# Substitutions in a nanobody modelled against an acylphosphatase

The target is an acylphosphatase from Methylococcaceae, possibly a single domain of it: MNTIHIIVSGRVQGVYFRAHTKKQAIKQGITGFVSNKKDGSVEIVACANQQSLDSFVSWCNKGPLLAKVSNVLVNDHSITESFTQFEIR

The starting binder is a nanobody of 115 residues: EVQLVESGGGLVQTGDSLRLSCAASGSITSGAIYAWFRQAPGKQRELVARVENANSIYYADFAKVRFTISRDTAKQTVYLQMSSLRPEDTAVYYCAVDDGVGSYWGQGTQVTVSS

Computed backbone of the complex, before any changes:
Amino acid sequence: MNTIHIIVSGRVQGVYFRAHTKKQAIKQGITGFVSNKKDGSVEIVACANQQSLDSFVSWCNKGPLLAKVSNVLVNDHSITESFTQFEIR
Amino acid sequence: EVQLVESGGGLVQTGDSLRLSCAASGSITSGAIYAWFRQAPGKQRELVARVENANSIYYADFAKVRFTISRDTAKQTVYLQMSSLRPEDTAVYYCAVDDGVGSYWGQGTQVTVSS
Repeated sequence: MNTIHIIVSGRVQGVYFRAHTKKQAIKQGITGFVSNKKDGSVEIVACANQQSLDSFVSWCNKGPLLAKVSNVLVNDHSITESFTQFEIR
Repeated sequence: EVQLVESGGGLVQTGDSLRLSCAASGSITSGAIYAWFRQAPGKQRELVARVENANSIYYADFAKVRFTISRDTAKQTVYLQMSSLRPEDTAVYYCAVDDGVGSYWGQGTQVTVSS
């Protein structure tokens, strides 16, 4: 189980990115959260096995059909919070 | 069980205008985003325009001047008015809707512009 921090940039707000992220996360057994940042990007914290995280990051590079993703920045995340579900914040 | 039906395509000459329509049936939430995409032979499908409401409209660069997207909220219908058509506009035009619950595609309508 690993936890990663993802920042998705581009035309990614106002396109239901967060709703589709939650749907994708549930399908792939990912816990954590997604939120809109003030700078127009989408922030995701995702916790799962590495195979699930790799697939999830691949999805983030595409996004929902109306998004135009320009960059996906991924870092290892050292947080003490544990997650039991995936939330929109 | 949302269905999208496009209409209005056809064969036209360079310089002509066409109006595409797309009617959605079934339950779509009030915040839905309607869009037009197109796919020319041998090319990737590309966004033409999208609309959520009067203050949230986007056009691809090639469409900004010549195309206008609009919607009739009561009828769950989106339109694409295309003017000054060129041979490079030849493509299958697809309607798409995303309402946050689902993403839906029409089967497409062919637009062919002869030189």

The target site comprises Ala19, His20 and Lys23, which are helical, and Arg11, Gly14, Val15, Tyr16, Leu65 and Leu66, which lie in loops. The binder meets it with three loops, CDR1 to CDR3, and part of its framework. Numbering is sequential along each chain and follows no antibody scheme. All structures and outcomes here come from computation, not experiment.

1. Binder Arg50 in CDR2 sits near target Arg11, while Asp98 in CDR3 hydrogen-bonds to target His20 and rests against it and Leu66. What is the likely effect of R50F with D98L? Likely a loss in predicted binding, so the starting design stays. The mutant cannot be placed reliably, leaving no contacts to explain why.

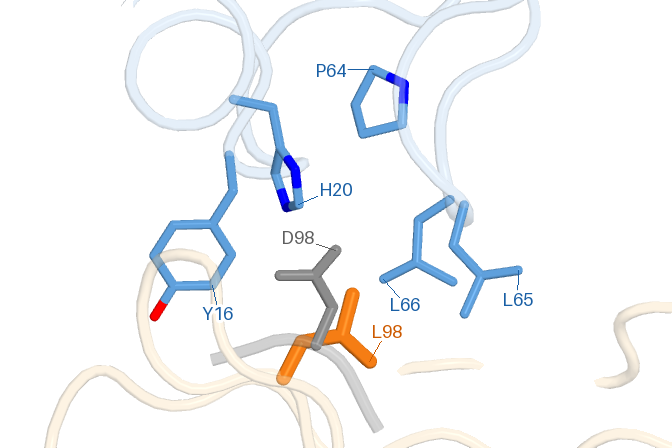
D98L beside target Tyr16, His20, Leu65 and Leu66, with the old side chain gray, the new one orange and target residues blue. These views use one predicted model apiece and draw its polar contacts as dashes; a bond that most other predictions lack is treated as absent in the text.

2. Binder Glu52 in CDR2 has no steady contact, and Ser103 in CDR3 lies against target Leu65. Would binding be better or worse after E52K and S103G? Better, by prediction, and both are kept. Lys52 only grazes target Tyr16, as Gly103 does Leu65, so the contacts do not account for the gain.

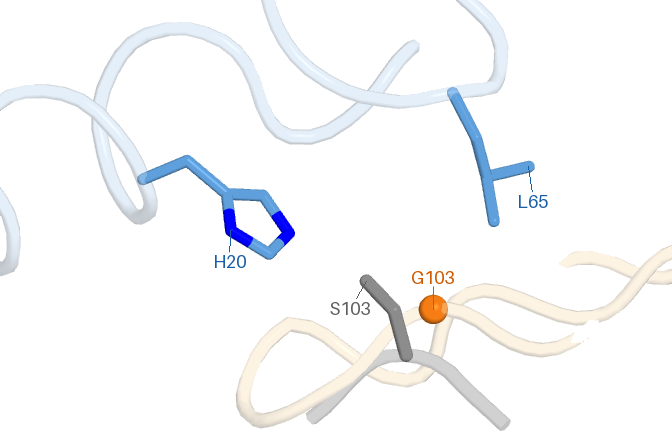
S103G beside target His20 and Leu65.

3. Binder Ile33 in CDR1 nestles against target Val15, Tyr16 and Leu66. Is I33V bad news for binding? Yes, the prediction worsens, and Ile33 stays. No dependable placement emerges, but valine is one carbon smaller and may underfill this hydrophobic patch.

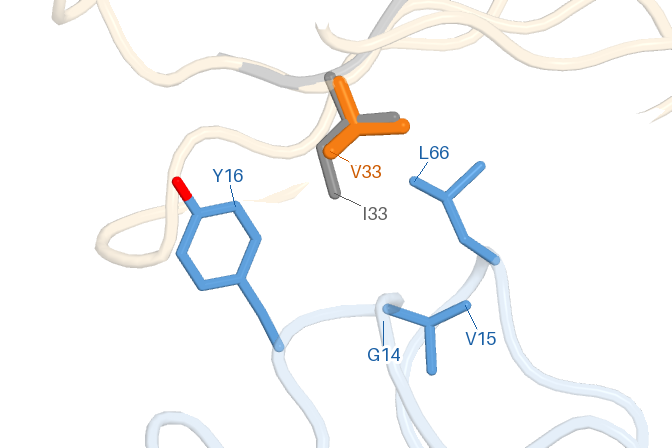
I33V beside target Gly14, Val15, Tyr16 and Leu66.

4. Binder Arg50 still faces target Arg11, both positively charged. What is R50D likely to do? It brings a large predicted gain and is carried forward. Asp50 forms a salt bridge with Arg11 and packs against target Leu66. Binder Tyr58 also settles against Arg11, and binder Phe37 and Asp98 against target Leu65. Turning repulsion into attraction probably lets the surfaces close together.

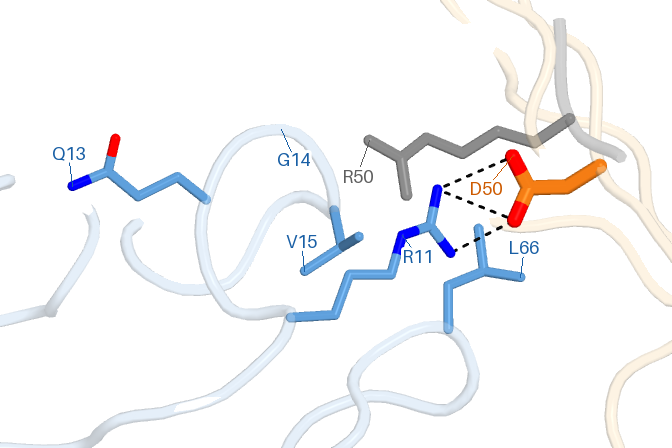
R50D beside target Arg11, Val15 and Leu66.

5. Binder Gly31 in CDR1 makes a backbone hydrogen bond to target Tyr16, while binder Ala35, Lys52 and Tyr104 brush target Leu66, Tyr16 and Leu65 respectively. Would G31D, A35Y, K52R and Y104H together help or hurt? Predicted binding is far worse, and none is kept. The mutant has no reliable placement. Tyrosine at binder position 35 might crowd the interface, but no single substitution can be blamed.

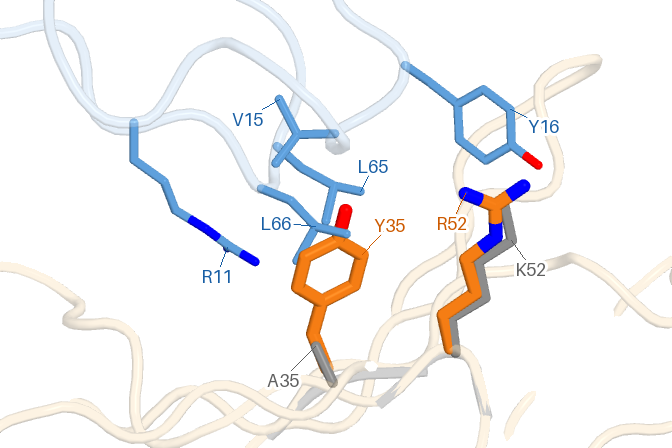
A35Y and K52R, laid onto the earlier design's pose, beside target Arg11, Tyr16, Leu65 and Leu66.

6. Binder Asp98 hydrogen-bonds to target His20 and touches both it and Leu65. Does D98V harm binding? Yes, it is predicted to, so Asp98 stays. Val98 packs against target Tyr16, Leu65 and Leu66, and binder Val101 trades its backbone hydrogen bond to target Lys23 for packing against Ala19 and Lys23. Here the added packing apparently fails to repay the lost hydrogen bonds.

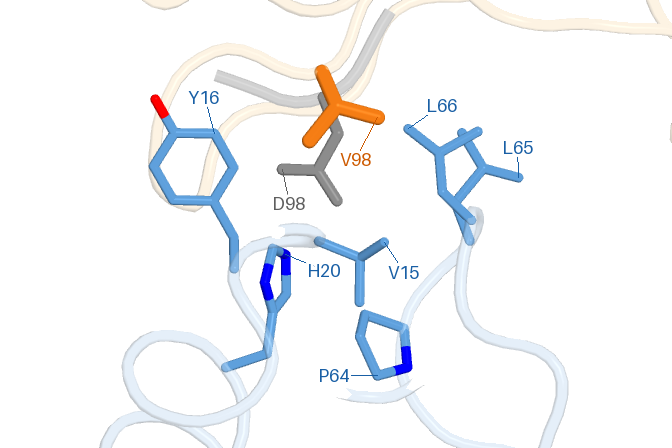
D98V beside target Tyr16, His20, Leu65 and Leu66.

7. In the binder's CDR3, Asp98 hydrogen-bonds to target His20, and Val101 has a backbone bond to target Lys23. What should follow from D98V with V101E? A large loss in predicted binding, and the pair is dropped. Val98 again meets target Tyr16, Leu65 and Leu66. Glu101 lies against target Ala19 and Lys23, with backbone hydrogen bonds to His20 and Lys23, and binder Gly100 gains one to His20. Glu101 forms no salt bridge, so its charge may be poorly compensated.

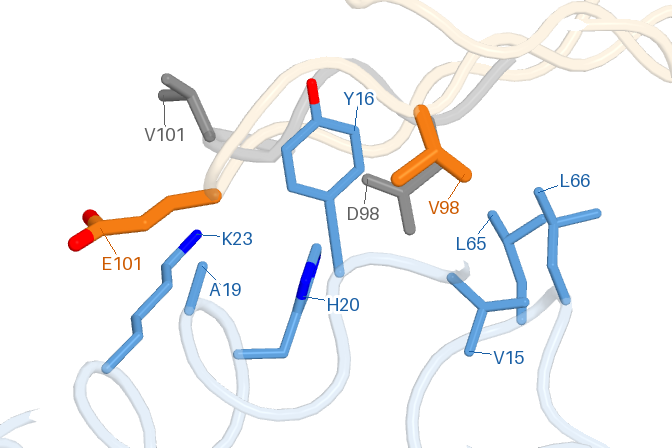
D98V and V101E beside target Tyr16, Ala19, His20, Lys23 and Leu65.

8. Binder Gly100 lightly touches target Tyr16, Ala19 and His20, and Tyr104, also in CDR3, grazes target Leu65. Would binding be better or worse after G100A and Y104W? Far worse, by prediction, and neither is kept. Ala100 packs against Tyr16, Trp104 still only grazes Leu65, and binder Asp99 gains a backbone hydrogen bond to His20. However, binder Asp50 and Asp98 lose their packing against target Leu66 and His20 respectively, suggesting an awkward shift in fit.

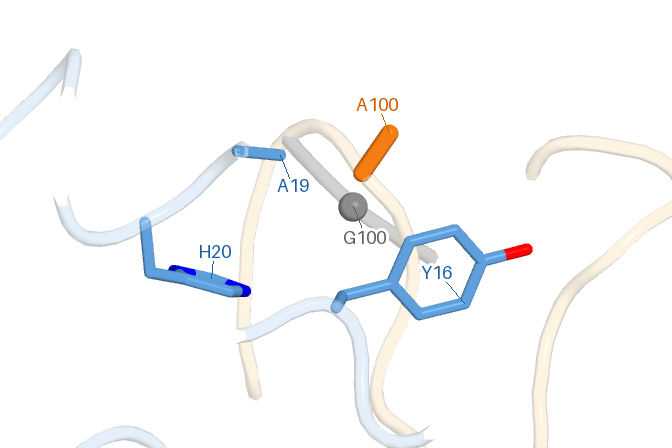
G100A beside target Tyr16, Ala19 and His20.

9. Binder Asp98 and Val101 hold their hydrogen bonds to target His20 and Lys23, while binder Gly100 and Tyr104 make only light contact. Is combining D98V, G100A, V101E and Y104W bad news? No, predicted binding improves, and this becomes the best design so far. Val98 now packs against target Tyr16, His20, Leu65 and Leu66, and Glu101 forms a salt bridge with Lys23. Binder Asp99, Ala100 and Trp104 behave as in mutant 8. Two pairs that each do badly thus help together, perhaps because the reshaped loop lets Val98 reach His20 and Glu101 pair its charge.

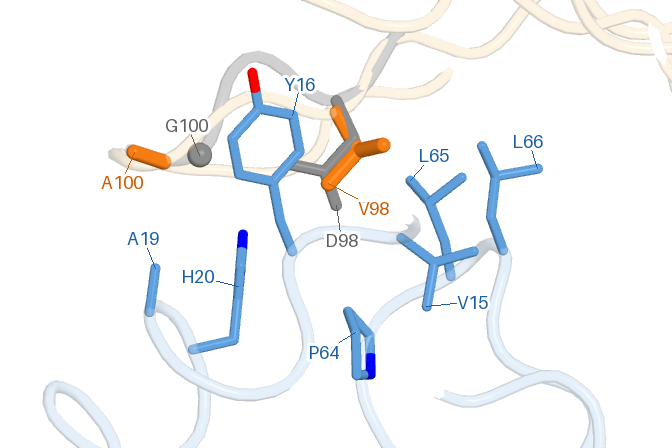
D98V and G100A beside target Tyr16, His20, Leu65 and Leu66.

10. Binder Gly31 has its backbone bond to target Tyr16, and Gly102 in CDR3 skims target His20. What is the likely effect of G31E with G102D? A large predicted loss, so both glycines stay. Glu31 keeps the bond, and Asp102 skims target His20 and Lys23. The binder loses the Glu101 salt bridge, the Asp99 backbone bond and the Ala100 packing, although Ala100 and Glu101 find other contacts. The trouble seems to lie in a rearranged CDR3.

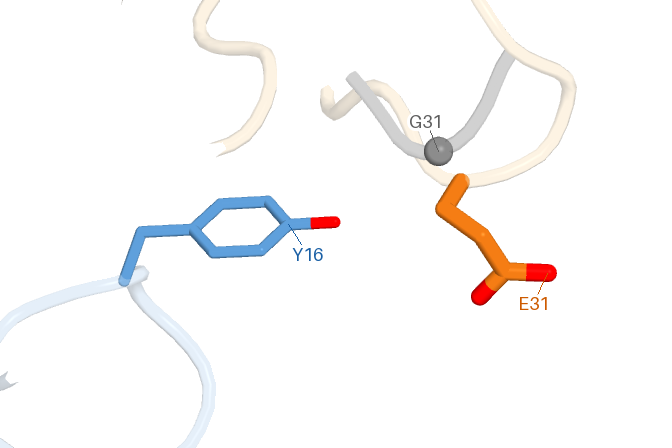
G31E beside target Tyr16.

11. Binder Gly31 bonds to target Tyr16, whereas Ala54 in CDR2 has no steady partner. Would G31E with A54P strengthen or weaken binding? Neither, it is expected to be similar, and the pair is not adopted. Glu31 retains the backbone bond and Pro54 finds no lasting contact. This points toward G102D as the problem in mutant 10.

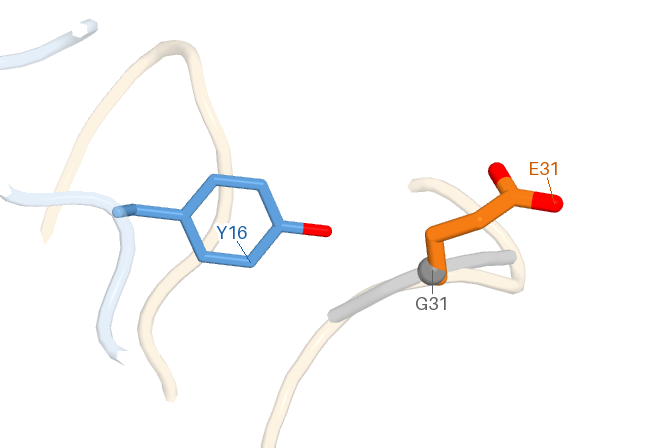
G31E with target Tyr16.

12. Is A54P alone, at a binder position without steady target contact, bad news? No, nor good news, since predicted binding is about the same, and Ala54 stays. Pro54 again has no stable partner, so it is unlikely to be masking a cost of G31E in mutant 11.

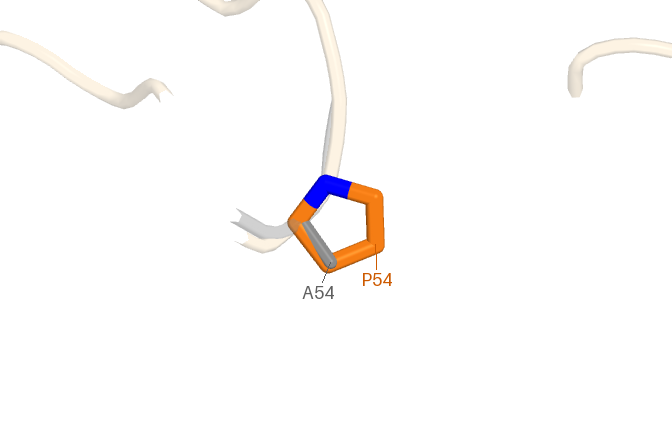
A54P, with no target residue close enough to draw.

13. Binder Ser56 in CDR2 also lacks a steady contact. What is S56N likely to do? No real change is predicted, and Ser56 stays. Asn56 engages the target no more than serine does, which probably explains it.

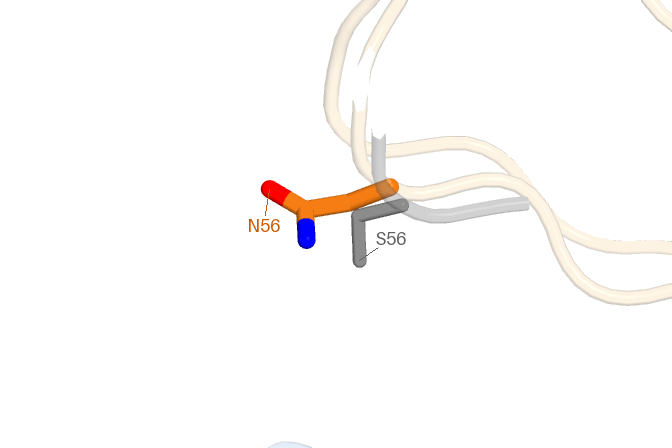
S56N, with no target residue close enough to draw.

14. Binder Ala32 in CDR1 brushes target Tyr16, and Asp99 in CDR3 has its backbone bond to target His20. Would binding be better or worse after A32V and D99E? Far worse, as modelled, and both are dropped. The new residues keep those contacts and binder Glu101 adds a backbone bond to target Lys23. But binder Ala96 loses its packing against target Leu65, as Val98 does against Tyr16 and His20. Either larger side chain might be loosening the hydrophobic centre.

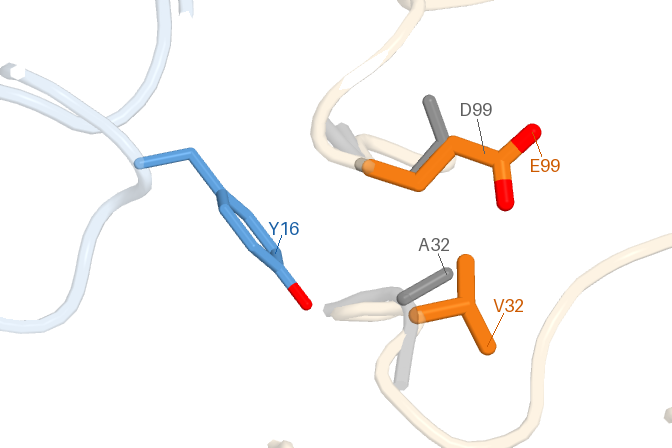
D99E and A32V beside target Tyr16.

15. Binder Asp50 pairs with target Arg11 and touches Leu66, while binder Asp99 bonds to target His20. Do D50Y and D99E together harm binding? Yes, the predicted loss is large, and both aspartates stay. Tyr50 packs against target Val15 and Leu66, and Glu99 keeps the backbone bond. The Arg11 salt bridge is gone, and binder Glu101 trades its bridge to target Lys23 for a backbone bond. Losing both charge pairs is a plausible cause, though neither substitution is tested alone.

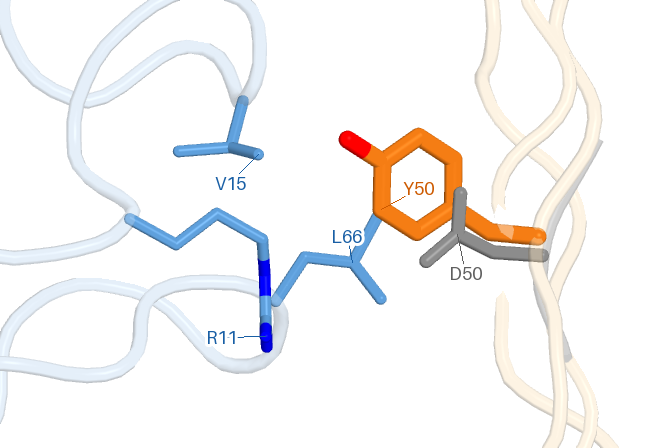
D50Y beside target Arg11, Val15 and Leu66.

16. Binder Gly31 and Ala100 contact target Tyr16, Val98 sits among target Tyr16, His20, Leu65 and Leu66, and binder Trp104 grazes Leu65. What should follow from G31I, V98W, A100F and W104I? A large fall in predicted binding, and none is kept. Ile31 and Phe100 preserve the Tyr16 contacts, while Ile104 has no steady partner. Trp98 hydrogen-bonds to the backbone of target Val15 and packs against His20, Pro64, Leu65 and Leu66. The binder loses its Ala96 packing and Glu101 salt bridge, so the added bulk may displace CDR3.

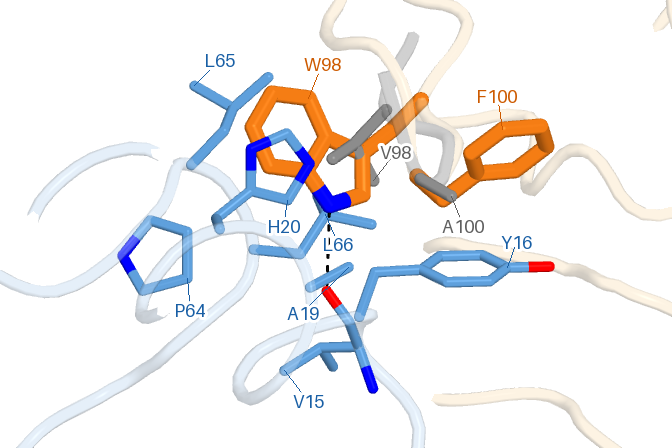
V98W and A100F beside target Val15, Tyr16, His20, Pro64, Leu65 and Leu66.

17. Binder Trp104 only grazes target Leu65. Would W104K help or hurt? It hurts predicted binding, so Trp104 stays. Lys104 has no steady contact. Binder Gly102 gains a backbone bond to target His20, but binder Ala96 stops packing against target Leu65, and Val98 against target Tyr16 and His20. The aromatic ring may serve mainly to brace CDR3.

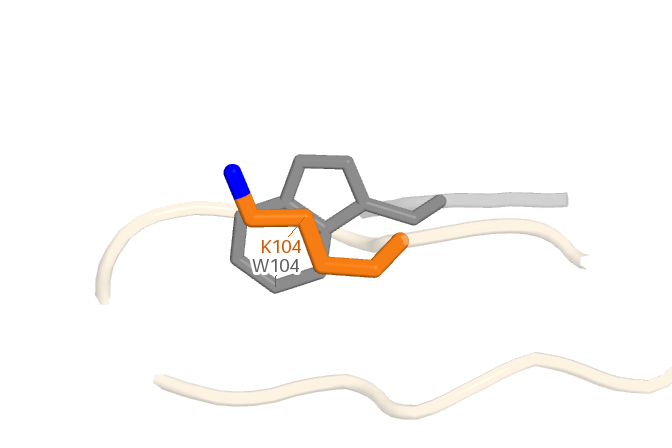
W104K, with no target residue close enough to draw.

18. Binder Val98 lies against target Tyr16, His20, Leu65 and Leu66, and binder Gly102 skims His20. Is V98L with G102L bad news? Yes, predicted binding is far worse, and both are dropped. With no reliable placement, crowding at binder position 98 or lost flexibility at 102 can only be guesses.

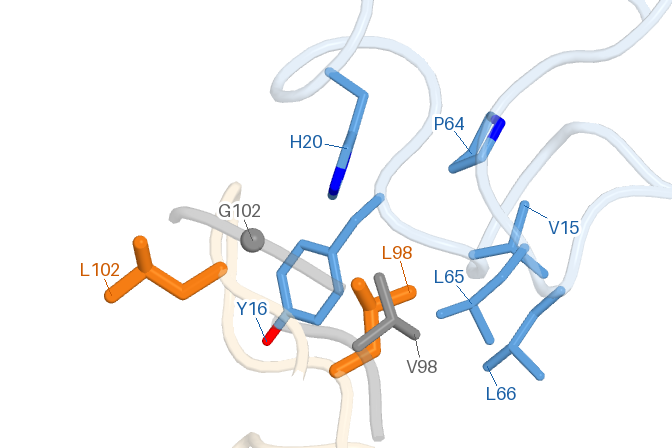
V98L and G102L beside target Tyr16, His20, Leu65 and Leu66.

The best design overall is mutant 9, carrying R50D, E52K, D98V, G100A, V101E, S103G and Y104W. Its interface is modelled with confidence, and it is predicted to bind far better than the start.

Its sequence is: EVQLVESGGGLVQTGDSLRLSCAASGSITSGAIYAWFRQAPGKQRELVADVKNANSIYYADFAKVRFTISRDTAKQTVYLQMSSLRPEDTAVYYCAVVDAEGGWWGQGTQVTVSS

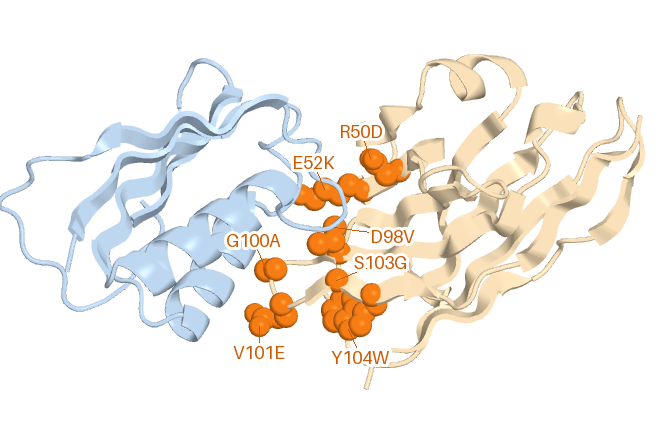
The final complex, with the target pale blue, the binder pale orange and the side chains that differ from the start as orange spheres.

The predictions favor a binder that covers target Tyr16, Leu65 and Leu66 with closely fitting hydrophobic side chains, supplied here by Ile33, Phe37, Ala96, Val98, Ala100 and Trp105. They also favor acids opposite the site's positive charges. Binder Asp50 against target Arg11, with binder Tyr58 alongside, is the clearest single gain, and binder Glu101 pairs with target Lys23. Backbone hydrogen bonds link binder Gly31 and Asp99 to target Tyr16 and His20. In CDR3, Val98, Ala100, Glu101 and Trp104 are favored as a set, since every subset tried does worse.

On the binder, the predictions argue against a positive charge at 50, shortening Ile33 and placing lysine at 104. Less certainly, because these substitutions come with others, they disfavor replacing Gly102, lengthening Asp99 and putting bulky residues at 98. The substitutions tried at 54 and 56, and glutamate at 31, appear tolerated but offer no predicted gain.